A phenylalanine on one of the target's helices stood out in this site, with several side chains from the binder's second helix gathered around it. The target was the Microcin J25-processing protein McjB C-terminal domain-containing protein from Bacillales, possibly a single domain of it, and the binder was a 77-residue minibinder.

Target sequence: MKLLKRIKSFLFINNTTKLLFLEAYLFLAWARFIKSKKFSKVASFLGTQMGETTLSLDKANYKVLRDISQSVHIMSKYTFWESMCLVRAIAAMKMLERRNIESTIYLGTAKDEAGKLIAHAWTRSGPFYITGAEEMDRFVIVSKFAKRIERK

Starting binder: MKPKRKPTESREEREQEFQNYVLERMKRLGIDESIIDDILVEIMLLFNLVGDPDKNYALIARFLKRKAEEDRRAAAQ

Backbone model:
């Protein structure tokens, strides 16, 4: 009963949503590849070091922000590699960049219960956190990158 | 316009504690302190790329020692 309903739901997903899932998968793969590169190369893809983008809501972007967030989250479960928080943050940023939507990636640190230094990465656009929101309050921001859109 | 208020004292204290930890090690190794923001970026990328909390303090130490060696070689040329 439930399985048949899930198959029917998948079959009726519109082509735009299917393309968004494919895009998320490809950017997760690309971000995984890029993170294995030299640090200076990775940093140059993230944006302006120590910059931040607007917190203002652009209502026209609400649906696309939600869809990108969901697609990255969902598709990260289906990659054959483990999609770490930095990989997800980069993928979301690139999908937003393609749509001329600015975003900020944060790199943060905290100590766990054992005193170990732990790290997290998350992405924000406007007032919404696209990836990594669930644990971000535990972390202090150490580095941030603004991906701003140059207008022509 | 950006809000002027910063996070609460405990968040600000934790942020400063980490930055000071890195700065103290840079001082001990003779690394130019003016590049602290670049150093912090590279450390945070290392933490996220390796993804192993057990290694993070060692990653800081190894990275800073390597940076200090590079700086000494550049100064000797």
């Amino acid at each position: 009963m439930k399985l048949l309903k899930r198959i029917k739901s998948f079959l009726f997903i519109n082509n735009t949503t299917k393309l968004l899932f494919l895009e998320a998968y490809l950017f997760l793969a690309w971000a995984r590849f890029i993170k294995s590169k030299k640090f200076s190369k990775v940093a140059s893809f993230l944006g302006t070091q120590m910059g931040e983008t607007t917190l203002s809501l652009d209502k026209a972007n609400y649906k696309v922000l939600r869809d990108i967030s969901q697609s990255v989250h969902i598709m990260s479960k289906y990659t054959f590699w483990e999609s770490m928080c930095l990989v997800r943050a980069i993928a979301a940023m690139k999908m937003l960049e393609r749509r001329n939507i600015e975003s900020t990636i944060y790199l943060g640190t905290a100590k766990d219960e054992a005193g170990k230094l732990i790290a997290h990465a998350w992405t924000r656009s406007g007032p919404f956190y696209i990836t990594g929101a669930e644990e971000m309050d535990r972390f202090v921001i150490v580095s941030k990158f603004a991906k701003r859109i140059e207008r022509k | 316009m950006k809000p002027k208020r910063k996070p609460t004292e405990s968040r600000e204290e934790r942020e400063q504690e980490f930055q000071n930890y890195v700065l103290e090690r840079m001082k001990r190794l003779g690394i130019d302190e003016s590049i602290i923001d670049d150093i912090l970026v590279e450390i945070m990328l290392l933490f996220n790329l390796v993804g192993d909390p057990d290694k993070n303090y060692a990653l800081i130490a190894r990275f800073l020692k390597r940076k200090a060696e590079e700086d000494r070689r550049a100064a000797a040329q």

All structures and outcomes here were computed, and none came from an experiment. Each trial edited the parent, meaning the best binder so far, and its edits were carried forward only if the variant ranked higher.

Trial 1 was p.Glu17Asp + p.Asp38Ala + p.Phe47Tyr. Binder Glu17 had formed a salt bridge with target Lys111, Asp38 had hydrogen-bonded to target Gln49, and Phe47 had rested on target Leu117 and Ala119. Predicted affinity went sharply down. The variant could not be placed reliably, and either lost polar contacts or a hydroxyl in a nonpolar patch might have been responsible.

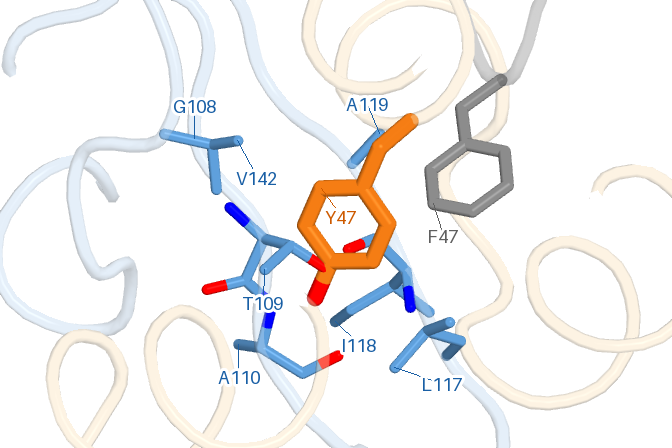
Binder p.Phe47Tyr overlaid on the parent's pose near target Leu117 and Ala119, with the old side chain gray, the new orange and target residues blue. In every panel, a dashed line is a polar contact in that particular model; some don't hold up in repeat predictions, and the text doesn't count them.

Trial 2 combined p.Arg11Glu + p.Ser34Glu + p.Tyr57Glu. Binder Arg11 had hydrogen-bonded to the target backbone at Asp137 and Phe139, Ser34 had no stable partner, and Tyr57 had covered target Leu117. Modelled affinity diminished greatly versus the parent, and no dependable pose emerged. Placing a charge against the leucine was one plausible cost, though no edit was isolated.

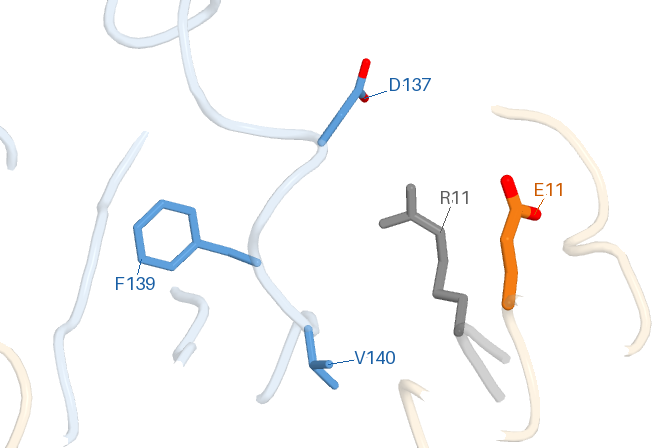
Binder p.Arg11Glu beside target Asp137, Phe139 and Val140.

Trial 3 made p.Leu49Lys in helix 2, where the leucine had touched target Lys35 and Phe39 and hydrogen-bonded to the former through its backbone. Once lysine was introduced, the predicted interaction strengthened, and this variant became the parent. Lys49 only grazed target Lys35, Ser36 and Lys37, while binder Arg11 lost its bond to target Asp137. These contacts did not explain the gain.

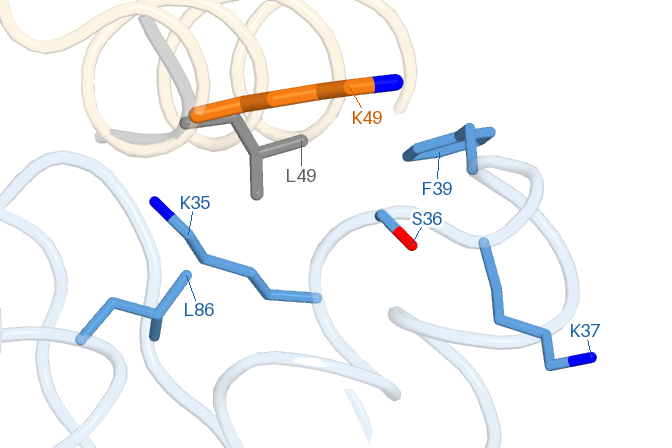
Binder p.Leu49Lys with target Lys35, Ser36, Lys37 and Phe39.

Trial 4 put p.Lys4Phe in the N-terminal loop, where the lysine had made no lasting contact. The edit was expected to leave the complex about as strong, and the parent stayed. Phe4 lay against target Leu55, Arg124, Pro127 and Tyr129, with a backbone hydrogen bond to the proline. Binder Met1 reached target Tyr62, and Lys2 reached target Tyr129 and Ala133, but the larger footprint brought no clear benefit.

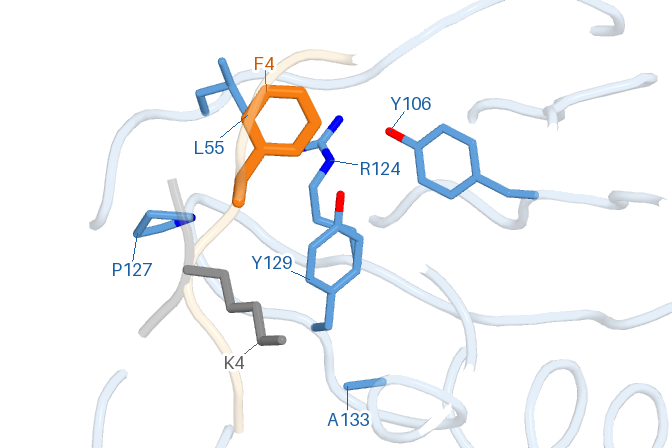
Binder p.Lys4Phe among target Leu55, Arg124, Pro127 and Tyr129.

Trial 5 was p.Phe18Pro + p.Leu45Pro. In helix 1, Phe18 had contacted target Thr109, Leu117 and Val142; in helix 2, Leu45 had contacted target Phe39, Val42 and Leu107. Computed affinity dropped steeply, with no reliable bound arrangement. Proline lacks the backbone hydrogen that a helix uses for bonding, so the edits probably disturbed the helices as well as removing nonpolar surface.

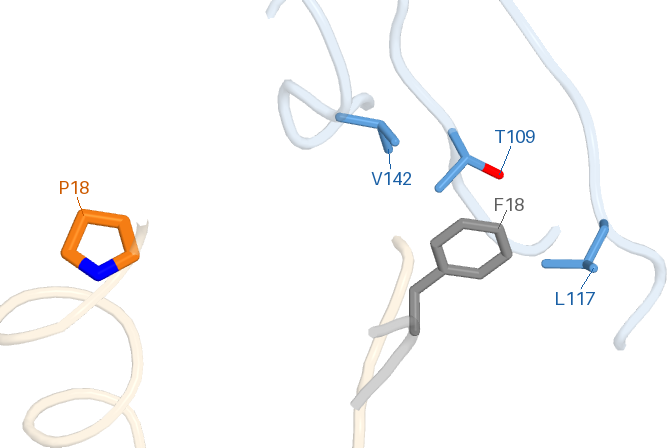
Binder p.Phe18Pro overlaid on the parent's pose near target Thr109, Leu117 and Val142.

Trial 6 made p.Asn48Leu in helix 2, where the asparagine had leaned on target Leu86. Predicted affinity fell far below the parent's. The binder's position became uncertain, leaving no contacts to explain why a nonpolar residue fared poorly beside a leucine.

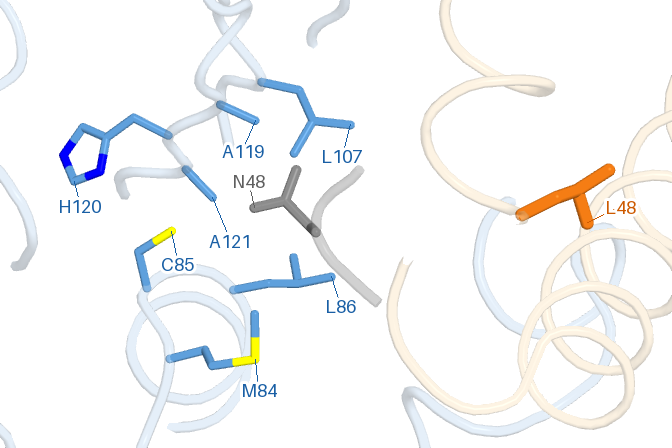
Binder p.Asn48Leu overlaid on the parent's pose near target Leu86, Ala119 and His120.

Trial 7 shortened two acidic side chains with p.Glu17Asp + p.Glu42Asp. Binder Glu17 had paired with target Lys111, and Glu42 had lain along target Phe39. With both edits in place, the modelled interaction weakened. Asp42 still touched the ring and binder Met44 gained target Ala119, but Asp17 had no stable partner. The lost salt bridge was a likely contributor, though it was not tested alone.

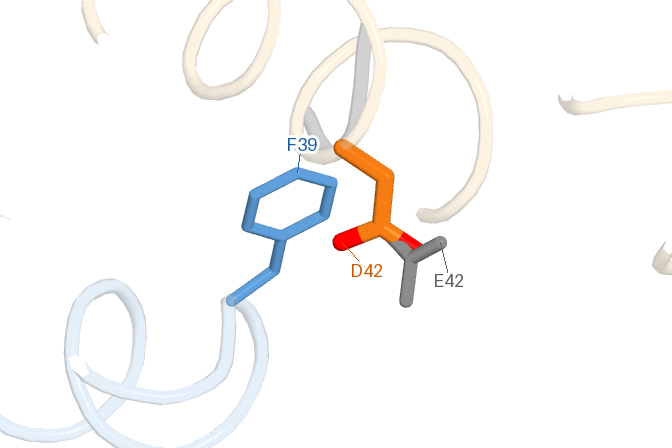
Binder p.Glu42Asp beside target Phe39.

Trial 8 placed p.Met44Glu + p.Asn48Glu in helix 2. Met44 had spanned target Leu107, Gly108, Thr109 and Val142, and Asn48 had met target Leu86. The pair was expected to weaken the complex greatly, and it gave no trustworthy pose. Burying carboxylates against this largely nonpolar surface probably cost too much in lost hydration.

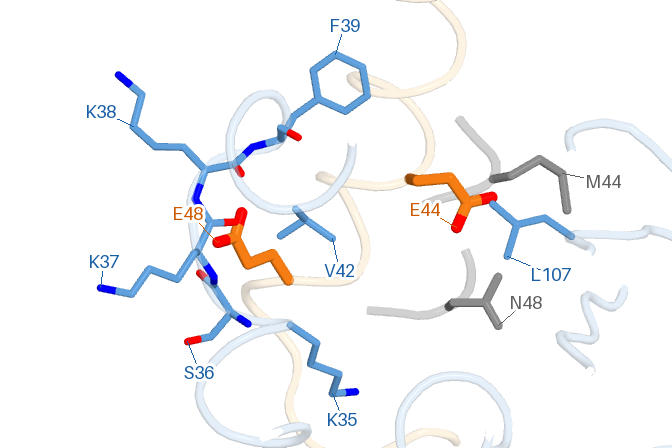
Binder p.Met44Glu + p.Asn48Glu overlaid on the parent's pose, with target Lys35, Phe39, Val42 and Leu107.

Trial 9 brought p.Ser10Trp + p.Phe18Trp into helix 1. Ser10 had no regular contact, whereas Phe18 had sat among target Thr109, Leu117 and Val142. Predicted affinity went far down, and the binder found no settled position. Tryptophan may have been too bulky at position 18, although the other edit could also have contributed.

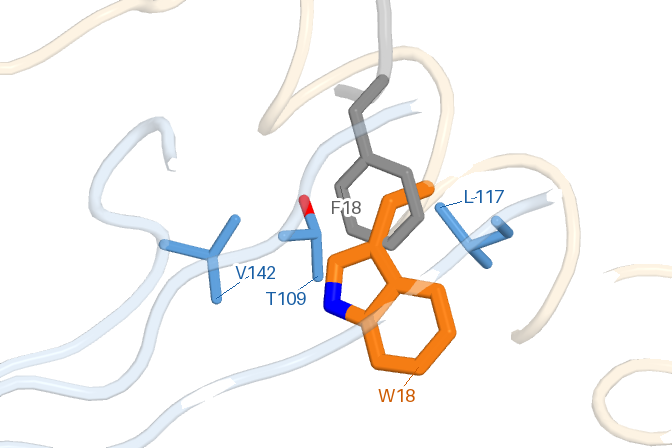
Binder p.Phe18Trp with target Thr109, Leu117 and Val142.

Trial 10 joined p.Lys4Tyr + p.Asn48Leu. Binder Lys4 had lacked a stable partner, and Asn48 had touched target Leu86. Modelled affinity improved greatly over the parent, and both edits were carried forward. Tyr4 settled on target Leu55, Arg124, Pro127 and Tyr129, with backbone hydrogen bonds linking it to target Pro127 and binder Lys2 to target Tyr129. The loop also reached target Tyr62 and Ala133, while Leu48 contacted target Leu86, Ala119 and His120.

Leu48 alone had fared badly, and a ring at position 4 alone had been neutral, so the sites appeared to cooperate. Perhaps the anchored loop supported a pose in which the leucine could fit.

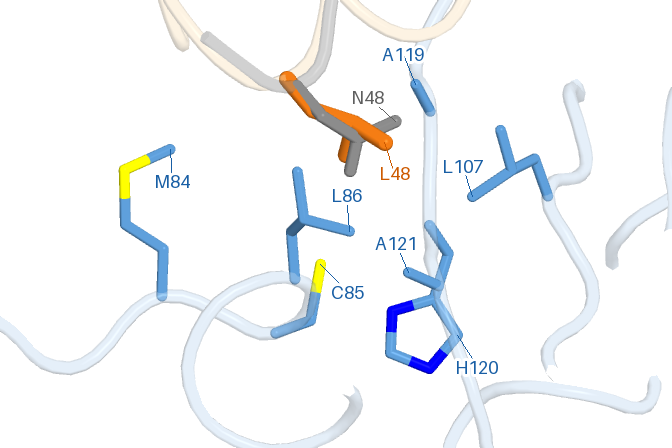
Binder p.Asn48Leu among target Leu86, Ala119 and His120.

Trial 11 was p.Tyr4Phe + p.Val41Ala. Tyr4 had occupied the patch just described, and Val41 in helix 2 had touched target Gln49 and Phe145. After these edits, the predicted interaction persisted about unaltered, and neither was kept. Phe4 retained the tyrosine's contacts, suggesting that the hydroxyl was dispensable. Ala41 met target Phe39, binder Arg11 bonded to target Asp137, and binder Asp37 reached target Met50.

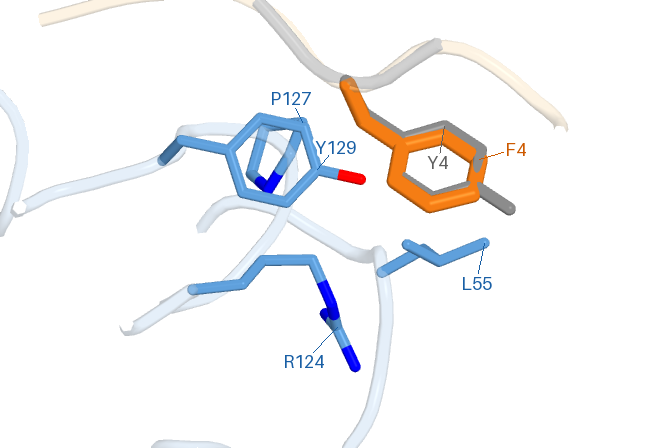
Binder p.Tyr4Phe with target Leu55, Arg124, Pro127 and Tyr129.

Trial 12 combined p.Glu42Val + p.Tyr57Ile. Binder Glu42 had rested on target Phe39, and Tyr57 in helix 3 on target Leu117. A much weaker complex was expected, and no pose was dependable. Both replacements branch close to the backbone, which may have strained the helices or spoiled their fit.

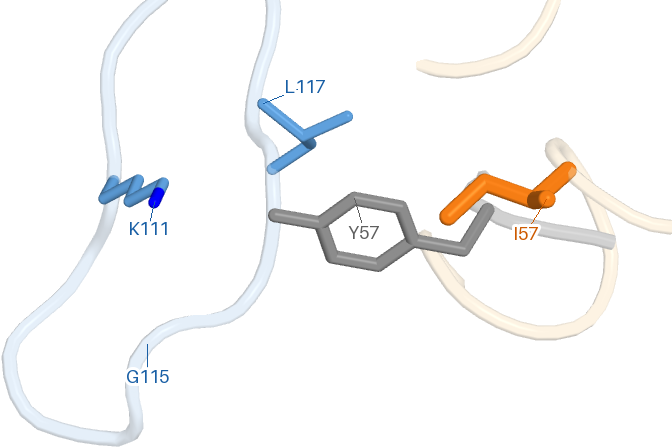
Binder p.Tyr57Ile overlaid on the parent's pose near target Lys111, Gly115 and Leu117.

Trial 13 made p.Leu46Phe in binder helix 2, where the leucine had contacted target Phe39. Computed affinity went down. The new ring touched the same residue, and binder Pro3, Asp37 and Leu48 gained target Phe128, Met50 and Leu107, respectively. The contacts offered no clear reason for the decline.

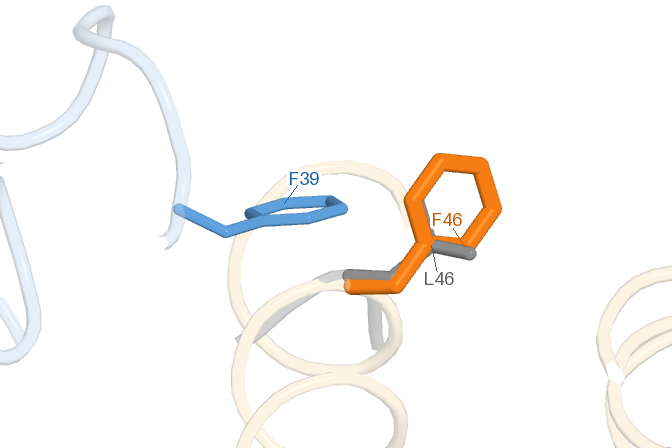
Binder p.Leu46Phe beside target Phe39.

Trial 14, p.Tyr4Ala, removed the ring that had lain against target Leu55, Arg124, Pro127 and Tyr129. Predicted affinity diminished greatly versus the parent, and the binder could no longer be placed with confidence. Alanine could still offer the backbone hydrogen bond, so the ring itself probably anchored the loop in this Leu48 parent.

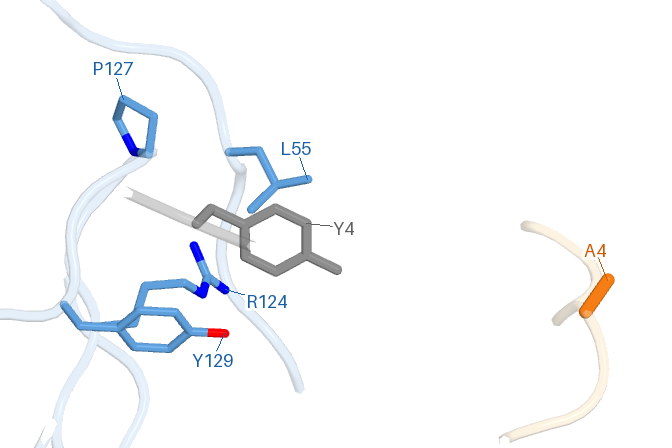
Binder p.Tyr4Ala overlaid on the parent's pose near target Leu55, Arg124, Pro127 and Tyr129.

Trial 15 was p.Met1Tyr + p.Arg11Tyr + p.Pro53Trp. Met1 had touched target Tyr62, Leu65, Arg66, Phe128 and Ile130; Arg11 had bonded to the backbone of target Phe139; and Pro53, in a loop, had met target Lys116 and Ile118. Once the aromatics were introduced, the modelled interaction weakened. Tyr1 gained target Ser69 but lost Tyr62 and Ile130, Tyr11 moved to target Val140 and Ile141, and Trp53 traded target Lys116 for Ala119. The new contacts apparently did not repay those lost, though no single edit could be blamed.

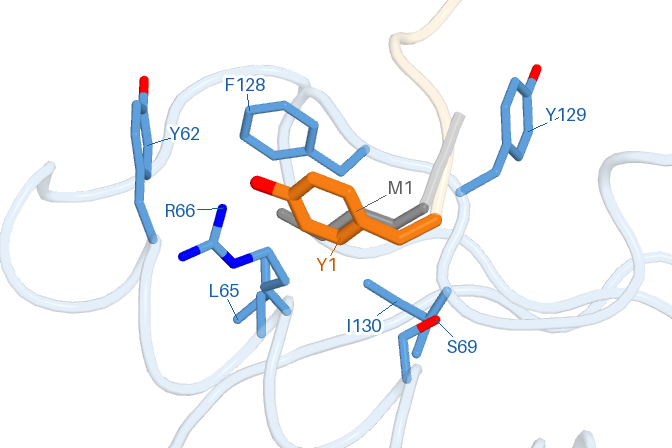
Binder p.Met1Tyr among target Tyr62, Leu65, Arg66, Ser69 and Phe128.

Trial 16 combined p.Arg11Ser + p.Glu15Ala + p.Val41Ala. Arg11 had bonded to target Phe139, Glu15 in helix 1 had lain on target Val140 and Ile141, and Val41 on target Gln49 and Phe145. The set was expected to strengthen the complex, and the variant became the parent. Ser11 only brushed the target, Ala15 kept target Val140, and Ala41 met target Phe39 and Phe145. Binder Met1, Asp37 and Leu45 gained target Ser69, Met50 and Leu86, respectively, while Met44 lost target Ala119. Smaller side chains may together have let the helices seat better.

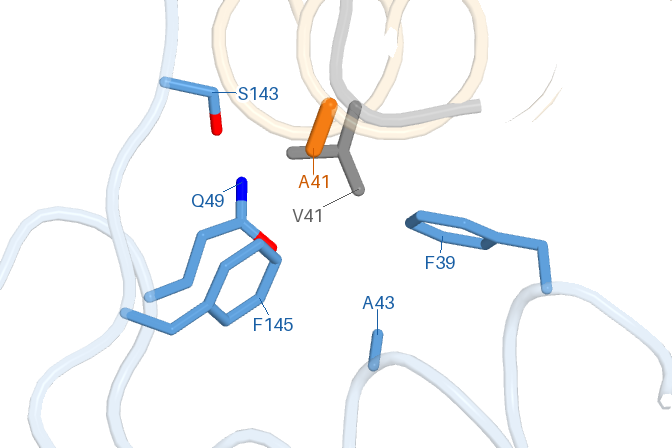
Binder p.Val41Ala with target Phe39, Gln49 and Phe145.

Trial 17 was p.Ser11Glu + p.Asp38Glu. Ser11 had skimmed target Phe139 and Val140, and Asp38 had hydrogen-bonded to target Gln49. Predicted affinity stayed roughly flat, so the parent was retained. Glu11 rested on target Val140 and Glu38 switched to target Phe39, while binder Leu40 lost target Val142. Gains and losses may have cancelled.

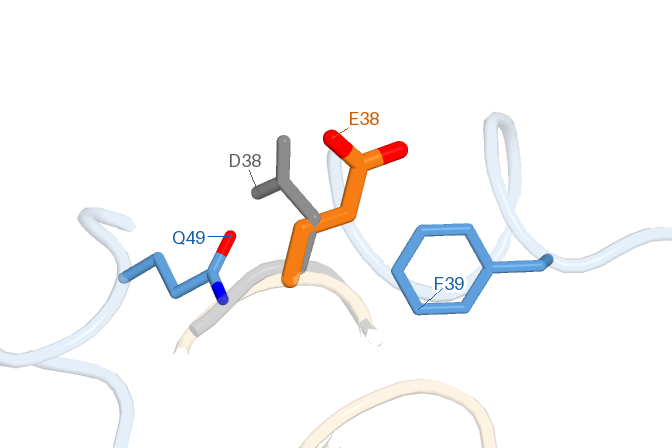
Binder p.Asp38Glu beside target Phe39 and Gln49.

The best design overall came from trial 16 and ranked far above the start in predicted binding. It carried p.Lys4Tyr + p.Arg11Ser + p.Glu15Ala + p.Val41Ala + p.Asn48Leu + p.Leu49Lys.

Final binder: MKPYRKPTESSEERAQEFQNYVLERMKRLGIDESIIDDILAEIMLLFLKVGDPDKNYALIARFLKRKAEEDRRAAAQ

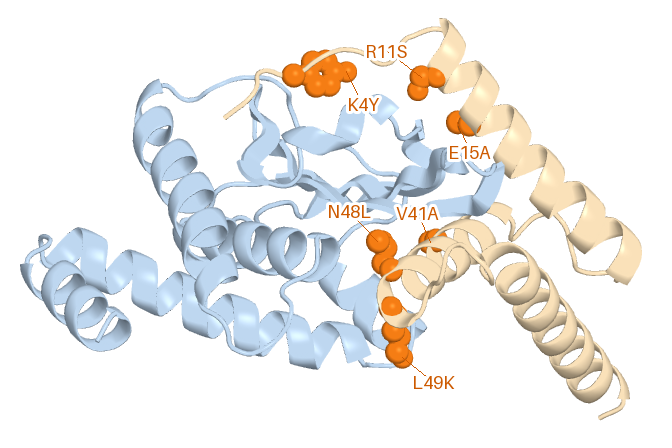
The final complex, with the target pale blue, the binder pale orange and side chains differing from the start as orange spheres.

The predictions favored an aromatic ring at binder position 4, against target Leu55, Arg124, Pro127 and Tyr129, together with leucine at 48 against target Leu86. Binder Phe18, Met44, Leu45, Phe47 and Tyr57 supplied a largely nonpolar face for target Phe39, Leu107, Leu117 and Val142, though these positions were edited only in combinations. Around that face, the predictions favored small residues at 11, 15 and 41 as a set, lysine over leucine at 49, leucine over phenylalanine at 46, and glutamates over aspartates at 17 and 42 as a pair. They disfavored Leu48 without the ring at position 4, along with combinations that put proline into the contact helices, acidic residues onto the nonpolar face, or tryptophan at position 18.